The target is threonylcarbamoyl-AMP synthase.

Target sequence: MDNFEQVLNALQQGEVIAYPTEGVFGVGCDPDNPDAIQKLLDLKQRPVEKGLILIAASYEQLLPYIDESQLTPEQLATVHATWPGPYTWIMPASDKVSNWVSGQFDSIAVRVTDHPLVQKMCNAFGKPLTSTSANLSGLPPCMTTEEVEQQLGDKLVAILRGETSGRDKPSEIRDAKTSQILRQG

Starting minibinder: QREFEEVTEEEMERYIEERVREFLRERRRQGGSREESEELAKSLREALRRAFDIAQDDGSEFVPFVLANQ

The two are predicted to dock like this:
Amino acid sequence: MDNFEQVLNALQQGEVIAYPTEGVFGVGCDPDNPDAIQKLLDLKQRPVEKGLILIAASYEQLLPYIDESQLTPEQLATVHATWPGPYTWIMPASDKVSNWVSGQFDSIAVRVTDHPLVQKMCNAFGKPLTSTSANLSGLPPCMTTEEVEQQLGDKLVAILRGETSGRDKPSEIRDAKTSQILRQG
Amino acid sequence: QREFEEVTEEEMERYIEERVREFLRERRRQGGSREESEELAKSLREALRRAFDIAQDDGSEFVPFVLANQ
């Protein structure tokens, strides 16, 4: 079984996986599986209150998690103009989003990526992945498959082998309701 | 080059409030209603906090406007 199929199987079984993104490796899991998210938060020592990013292959995959009724057509057009790309948007959460993803907020942080390997995984999985940087608390994010193996290999069952897009900046973060840039990318 | 610079909760809260004040001033200049502007300001405050949490977790440099002017 090749690495991609092994990682997809682990993801489908509620495991945490590592995968490359635009600039760093991320770790993530099924956004609809609370047990998987608990494993992710424990690995990261991340408080549930902080929430998680959803990364997807297409806006269609994000639709179930977004309450579009809280946004104007102009606000939505502004969001869509940036995607696919390294832009994370804070958007209103739909009723389907569990507090495991939204944390203490009524919103979610979402991105439609142009990273080919992430697109392939999300399309095969059929929905978005939760996403946060691939690092233990206090350590630098992993930039290569080998770094993930060294830092996290004894804590993960599946690592999607590949390369980042080589971006040396984090994604830009913007608020859909106000169009404000919250973090420059 | 990554830099590991910890922003205190107090610095983060000051930055967020300055951003919200700037936003509210701009809304007033543009004639926005007080009720709508306050609702958007509440949303913006929460969005800024979420962005700070994301930046702290992935180790990216957090450079608020105040720090960038030094």
């Amino acid at each position: 079984m090749d690495n991609f199929e092994q990682v997809l199987n682990a993801l489908q079984q509620g495991e945490v996986i590592a995968y490359p993104t635009e600039g760093v490796f991320g770790v993530g899991c099924d956004p609809d599986n609370p047990d998987a998210i608990q494993k992710l938060l424990d690995l990261k020592q991340r408080p549930v209150e902080k929430g998680l990013i959803l990364i997807a292959a297409s806006y269609e995959q994000l639709l179930p998690y977004i309450d579009e009724s809280q946004l104007t057509p102009e606000q939505l057009a502004t969001v869509h103009a940036t995607w696919p790309g390294p832009y994370t948007w804070i958007m209103p959460a739909s009723d389907k989003v569990s507090n495991w993803v939204s944390g203490q907020f009524d919103s979610i942080a979402v991105r439609v990526t142009d990273h080919p390997l992430v697109q392939k995984m999300c399309n095969a999985f059929g929905k978005p992945l939760t996403s946060t940087s691939a690092n233990l608390s206090g350590l630098p994010p992993c930039m290569t498959t080998e770094e993930v193996e060294q830092q996290l290999g004894d804590k993960l069952v599946a690592i999607l082998r590949g390369e980042t897009s080589g971006r040396d900046k984090p994604s830009e973060i913007r608020d859909a309701k106000t169009s404000q840039i919250l973090r420059q990318g | 080059q990554r830099e590991f610079e910890e922003v205190t909760e107090e610095e983060m809260e000051r930055y967020i409030e300055e951003r919200v004040r700037e936003f509210l001033r701009e809304r007033r200049r543009q004639g926005g209603s007080r009720e709508e502007s306050e609702e958007l300001a509440k949303s913006l405050r929460e969005a800024l906090r979420r962005a700070f949490d994301i930046a702290q977790d992935d180790g990216s440099e957090f450079v608020p406007f105040v720090l960038a002017n030094q």

Every structure here, and every verdict on a mutation, comes from computation rather than measurement.

## Step 1: positions 58 and 60

We begin with p.Asp58Glu and p.Ser60Val. The binder's Asp58, in helix 2, forms a salt bridge with target Arg183. Ser60, in the following loop, hydrogen-bonds to that arginine and rests against target Pro170.

Predicted affinity is essentially unchanged, so the starting design remains our baseline. Glu58 preserves the bridge, while Val60 keeps the proline contact but has no hydroxyl to offer. The serine's hydrogen bond appears dispensable here.

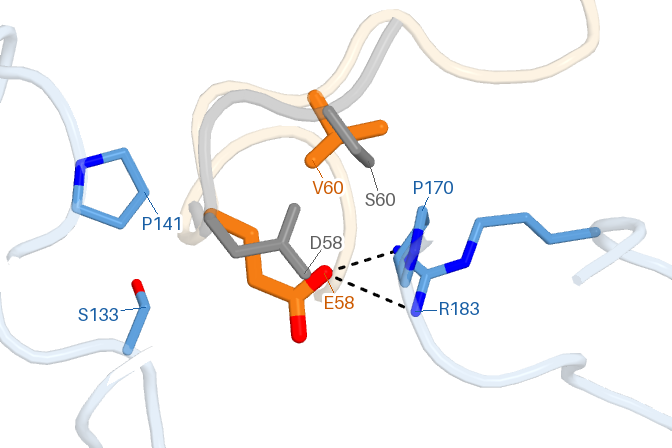
p.Asp58Glu and p.Ser60Val near target Pro170 and Arg183, with old side chains gray, new ones orange and target residues blue. Each close-up shows one of several predicted models, with close polar atoms joined by dashes; the discussion ignores those that don't recur across predictions.

## Step 2: positions 47 and 51

Next come p.Ala47Leu and p.Ala51Ser, both in helix 2. Ala47 lies against the target's Ile90 and Asp175, and Ala51 against its Ile173 and Leu182.

The modelled interface deteriorates sharply, and we keep neither. Leu47 additionally reaches Leu182, and Ser51 retains alanine's neighbours, but the binder shifts and loses contacts with target Thr178 and Gln180. Leucine may be too bulky, or serine too polar for its greasy surroundings.

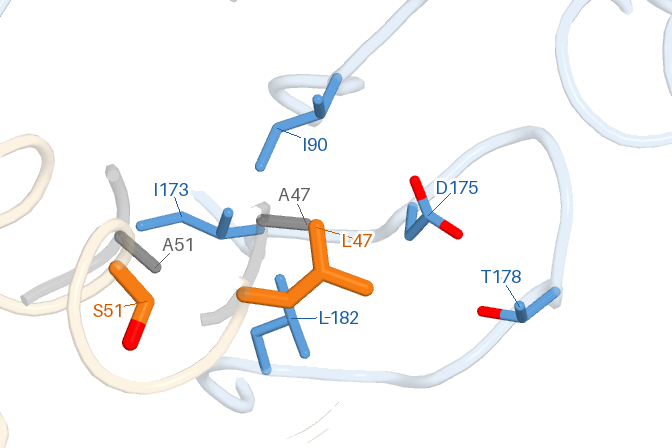
p.Ala47Leu and p.Ala51Ser with target Ile90, Ile173, Asp175 and Leu182.

## Step 3: positions 4, 47 and 50

Now p.Ala47Leu returns with p.Phe4Tyr and p.Arg50Tyr. Phe4, in a loop, has no lasting target contact. Arg50, in helix 2, lies across target Ile90, Phe105 and Ile108 and hydrogen-bonds to the backbone of Ser102 and Ser107.

This variant is predicted to bind far more weakly and is dropped. Tyr4 finds target Pro140 and Pro141, and Tyr50 bonds to the backbone of Ala109. Yet the binder shifts again, and its Arg19 lets go of target Gln180 and Ile181. Leu47 is common to both displaced variants, making it the suspect, though it is never tested alone.

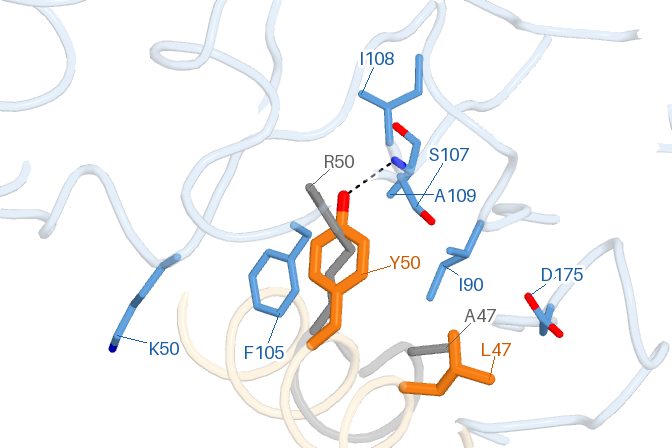
p.Arg50Tyr and p.Ala47Leu with target Ile90, Phe105, Ala109 and Asp175.

## Step 4: positions 40 and 44

Earlier in helix 2, we try p.Leu40Ile and p.Leu44Thr. Leu40 leans on target Lys177 and Thr178, and Leu44 on Gln180.

Predicted affinity decreases steeply, so both leucines stay. Ile40 makes no stable contact, Thr44 only grazes Gln180, and binder Arg19 loses its bond to that glutamine. Both replacements branch close to the backbone, which probably costs reach and suits a helix less well.

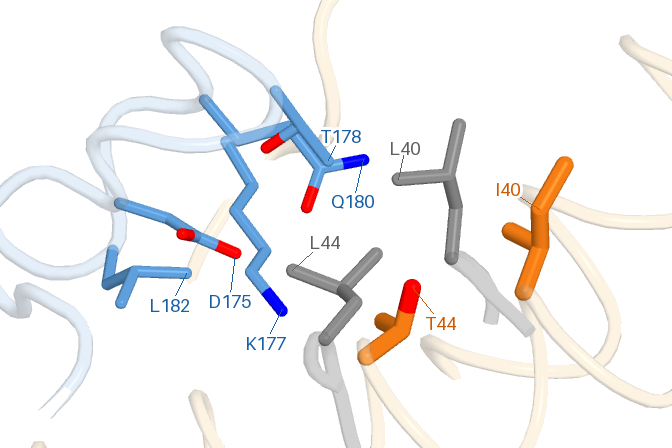
p.Leu44Thr and p.Leu40Ile beside target Lys177, Thr178 and Gln180.

## Step 5: positions 46, 48 and 54

This step combines p.Glu46Arg, p.Leu48Glu and p.Ile54Val in helix 2. Glu46 touches target Phe105, Leu48 meets Leu182, and Ile54 nestles against Ile53 and Ile173.

The combination is predicted to weaken binding greatly and is discarded. Arg46 on the binder hardly reaches Phe105, Glu48 puts a charge against Leu182, and Val54 offers less bulk to the same isoleucines. Binder Asp57 also loses its salt bridge to target Lys44. Poorer hydrophobic packing is plausible, but we cannot apportion blame.

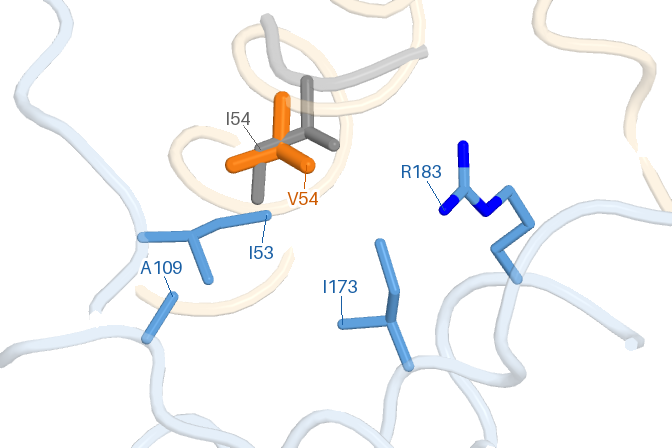
p.Ile54Val with target Ile53 and Ile173.

## Step 6: positions 40 and 50

Consider p.Leu40Arg with p.Arg50Met. They replace the leucine beside target Lys177 and Thr178, and the arginine spanning Ile90 and Phe105.

The modelled interface holds about level, and the baseline stands. Arg40 only brushes the target. Met50 gives up the backbone bonds but covers Ile90, Phe105 and Ser107 through Ala109, while binder Glu46 gains hydrogen bonds to Asp106 and Ser107. Nonpolar contact and those new bonds may compensate.

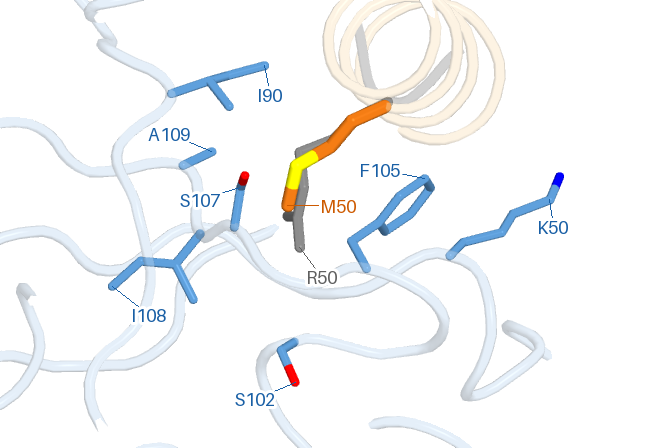
p.Arg50Met among target Ile90, Phe105, Ser107, Ile108 and Ala109.

## Step 7: positions 2 and 48

Here we make p.Arg2His and p.Leu48Gln. Arg2 is a loop residue with no steady partner, and Leu48 contacts target Leu182.

There is little change in predicted affinity, and neither is adopted. His2 stays off the interface. Gln48 still lies against Leu182 and adds a hydrogen bond to its backbone, suggesting that this position accepts a neutral polar group.

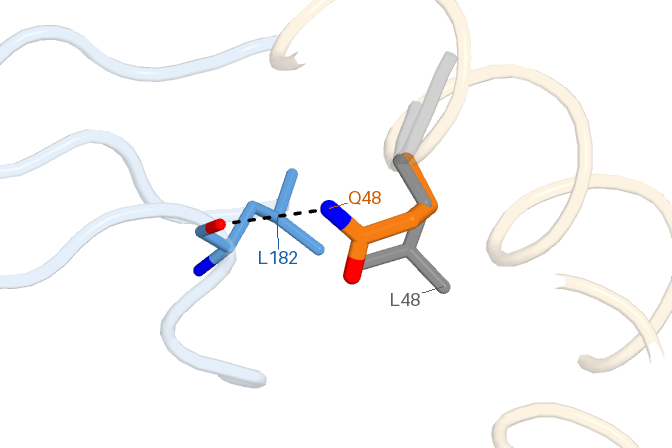
p.Leu48Gln next to target Leu182.

## Step 8: positions 25 and 51

We turn to p.Arg25Glu and p.Ala51Tyr. Arg25, in helix 1, does not engage the target, whereas Ala51 sits against its Ile173 and Leu182.

The pair is predicted to weaken binding, so we leave it behind. Glu25 finds no partner, and Tyr51 extends its contacts to target Arg183. The ring may crowd a spot suited to a methyl group, although the charge reversal could contribute.

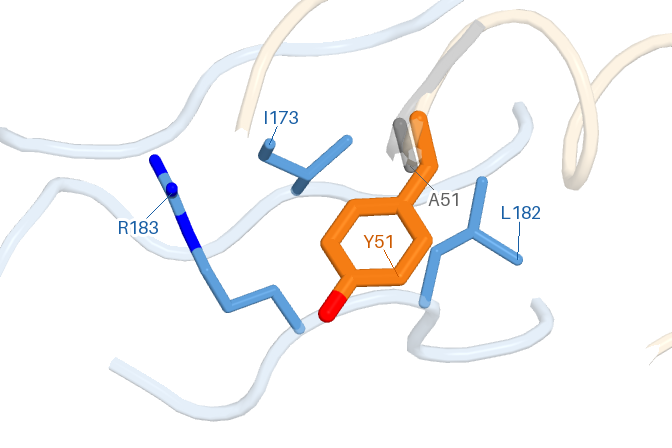
p.Ala51Tyr with target Ile173, Leu182 and Arg183.

## Step 9: positions 18, 63 and 65

The mutations are p.Glu18Leu in helix 1, p.Val63Ile in a loop and p.Phe65Glu in helix 3. None of the original residues holds a contact with the target.

Predicted affinity increases, and all three enter the baseline. The new side chains also lack steady target contacts, while binder Arg50 trades a backbone bond from target Ser107 to Leu52. The contacts do not explain the gain; an effect on the binder's own fold is possible.

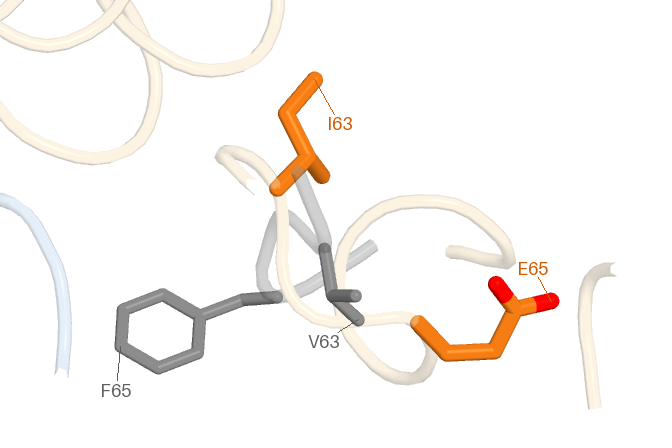
p.Phe65Glu and p.Val63Ile, with the old binder overlaid on the new pose and no target residue near enough to draw.

## Step 10: positions 48 and 50

On this baseline we test p.Leu48Val and p.Arg50Val. Leu48 meets target Leu182. Arg50 covers Ile90, Phe105 and Ile108 and bonds to the backbone of Leu52 and Ser102.

The variant is predicted to bind about as tightly, and is not retained. Val48 scarcely reaches Leu182, but Val50 keeps Ile90 and Phe105. As in step 6, binder Glu46 picks up bonds to Asp106 and Ser107, perhaps offsetting the arginine's loss.

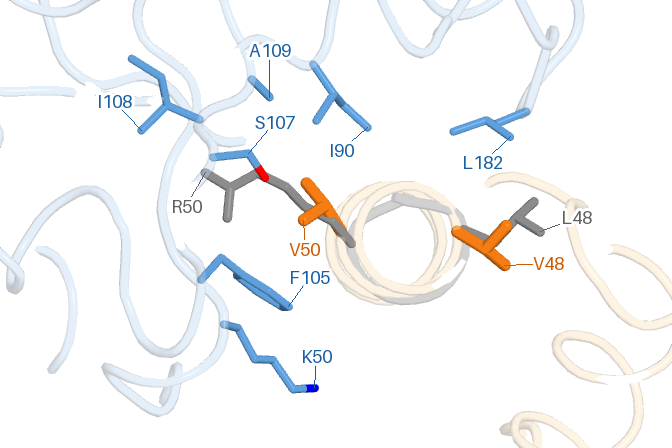
p.Arg50Val and p.Leu48Val with target Ile90, Phe105 and Leu182.

## Step 11: positions 43, 48 and 58

Next are p.Ser43Asp, p.Leu48Trp and p.Asp58Met, all in helix 2. Ser43 skims target Asp175 and Lys177, Leu48 touches Leu182, and Asp58 pairs with Arg183.

The modelled interface deteriorates, and the baseline is kept. Asp43 gains a salt bridge to Lys177 and Trp48 stays on Leu182, but Met58 exchanges the Arg183 bridge for contact with target Val24 and Pro141. Binder Arg19 also loses its bonds to Gln180 and Ile181. These losses, perhaps with crowding from tryptophan, seem to outweigh the gains.

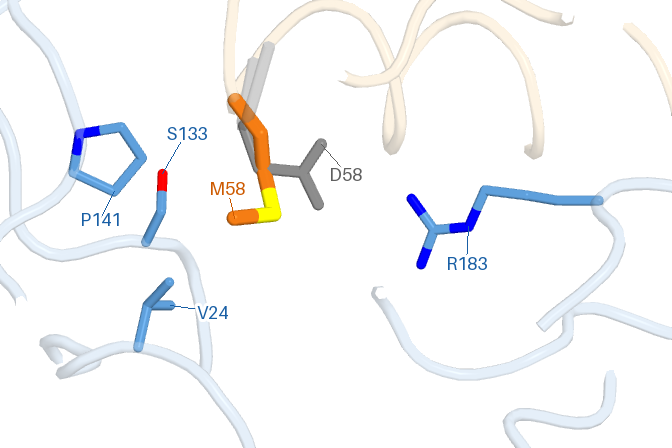
p.Asp58Met with target Val24, Pro141 and Arg183.

## Step 12: positions 43 and 55

Now we pair p.Ser43Arg with p.Ala55Tyr in helix 2. Both originals make only glancing contact, Ser43 with target Asp175 and Lys177, and Ala55 with Arg183.

This design is predicted to bind more weakly and is set aside. Arg43 brings its positive charge close to Lys177, while Tyr55 makes little more contact than alanine. Repulsion is a likely contributor.

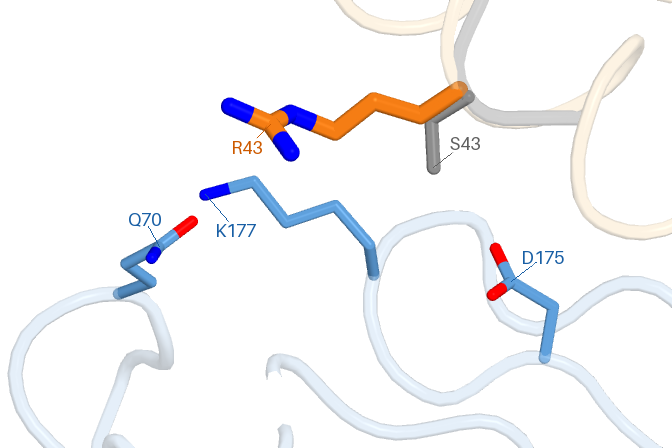
p.Ser43Arg near target Asp175 and Lys177.

## Step 13: positions 50 and 53

We try p.Arg50Ile and p.Asp53Phe, a helical turn apart. The binder's Arg50 spans target Ile90, Phe105 and Ile108 while bonding to nearby backbone, and Asp53 rests against the target's Lys50.

Together they are predicted to strengthen binding, and both join the baseline. Ile50 contacts Ile90, Phe105 and Ser107, and Phe53 lies against both Lys50 and Phe105. Binder Glu46 gains bonds to Asp106 and Ser107, and Asp57 adds one to the backbone of Ser133. Fuller hydrophobic cover of Phe105 may explain the gain. Methionine and valine at 50 came with no improvement, so Phe53 may matter, but neither mutation is isolated.

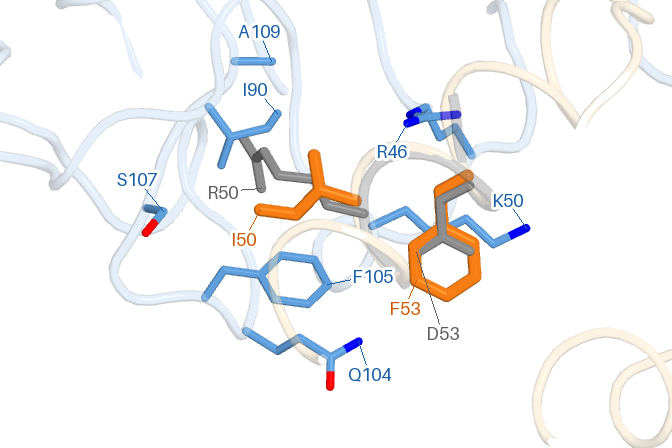
p.Arg50Ile and p.Asp53Phe with target Lys50, Ile90, Phe105 and Ser107.

## Step 14: positions 43 and 57

Then come p.Ser43Gln and p.Asp57Gly in helix 2. Ser43 lightly touches target Asp175 and Lys177. Asp57 forms salt bridges with Lys44 and Arg46 and hydrogen bonds with Thr132, Ser133 and Asn135.

Predicted affinity barely moves, and the baseline carries on. Gly57 retains only a backbone bond to Ser133, while Gln43 bonds to target Ser107 and Asp175. Either glutamine compensates, or the aspartate's network is worth less than it looks.

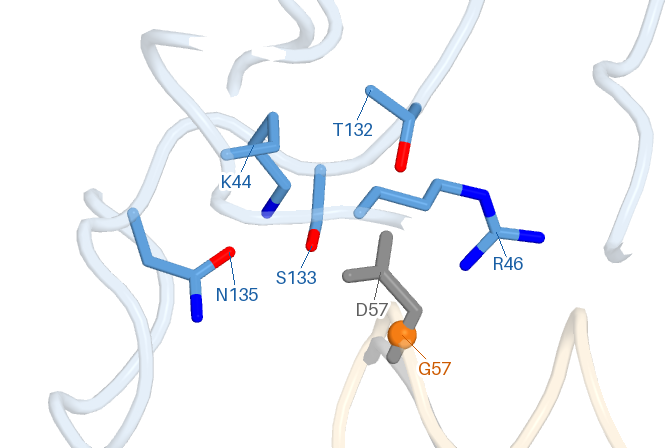
p.Asp57Gly with target Lys44, Arg46, Thr132, Ser133 and Asn135.

## Step 15: positions 32, 51 and 60

This step makes p.Gly32Glu, p.Ala51Phe and p.Ser60Ile. Gly32 is in a loop without target contact, Ala51 faces target Ile173 and Leu182, and Ser60 engages Pro170 and Arg183.

Predicted affinity decreases, so none is kept. Glu32 has no partner, Ile60 loses serine's contacts, and Phe51 stretches to Arg183, while binder Asp57 loses side-chain bonds to target Ser133. As with tyrosine, a ring at 51 may be too large, though the loop mutations could share the cost.

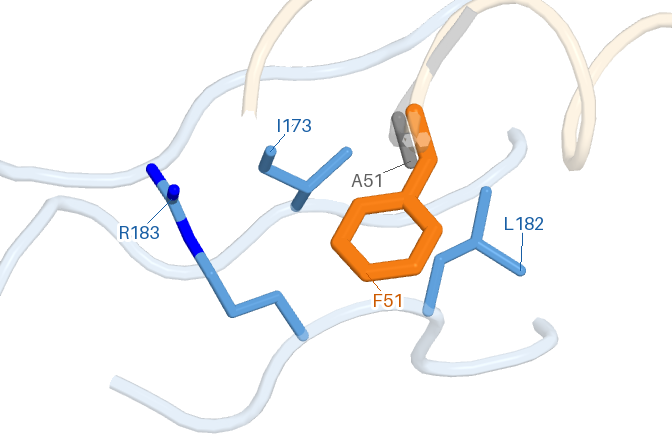
p.Ala51Phe with target Ile173, Leu182 and Arg183.

## What the target wants

The best design comes from step 13, carrying p.Glu18Leu, p.Arg50Ile, p.Asp53Phe, p.Val63Ile and p.Phe65Glu. Its modelled interface is confidently placed and improves on the start.

Final sequence: QREFEEVTEEEMERYIELRVREFLRERRRQGGSREESEELAKSLREALRIAFFIAQDDGSEFIPEVLANQ

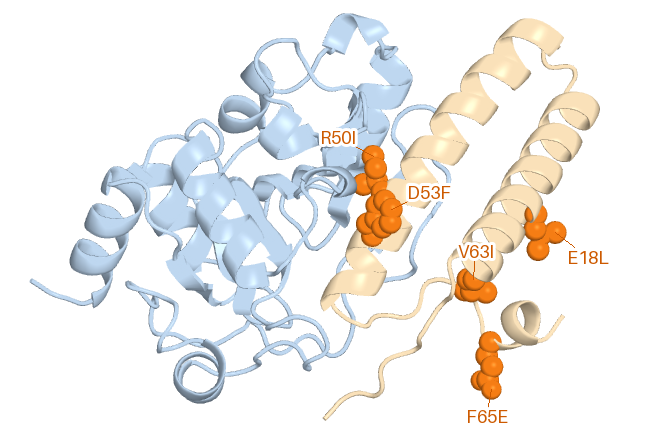
The final complex, with the target pale blue, the binder pale orange and side chains that differ from the start as orange spheres.

The predictions favor a binder whose helix 2 lays nonpolar side chains on the target: Ile50 and Phe53 around target Phe105, Ile54 against target Ile53 and Ile173, and small alanines at 47 and 51. Leu40 and Leu44 meet the target's stretch from Lys177 to Gln180, supported by Arg19 and Phe23 from helix 1.

Around that core, the favored design keeps Glu46 bonded to target Asp106 and Ser107, and an acid at 58 for Arg183. Asp57 pairs with target Lys44 and Arg46, though it appears replaceable when Gln43 is present. Position 48 tolerates glutamine or valine in the combinations tried.

Since every mutation came with others, the warnings are inferences. The predictions argue against bulk at 47, replacing Ala51, swapping Leu40 and Leu44 together for isoleucine and threonine, charge or great bulk at 48, and a positive charge at 43 beside target Lys177.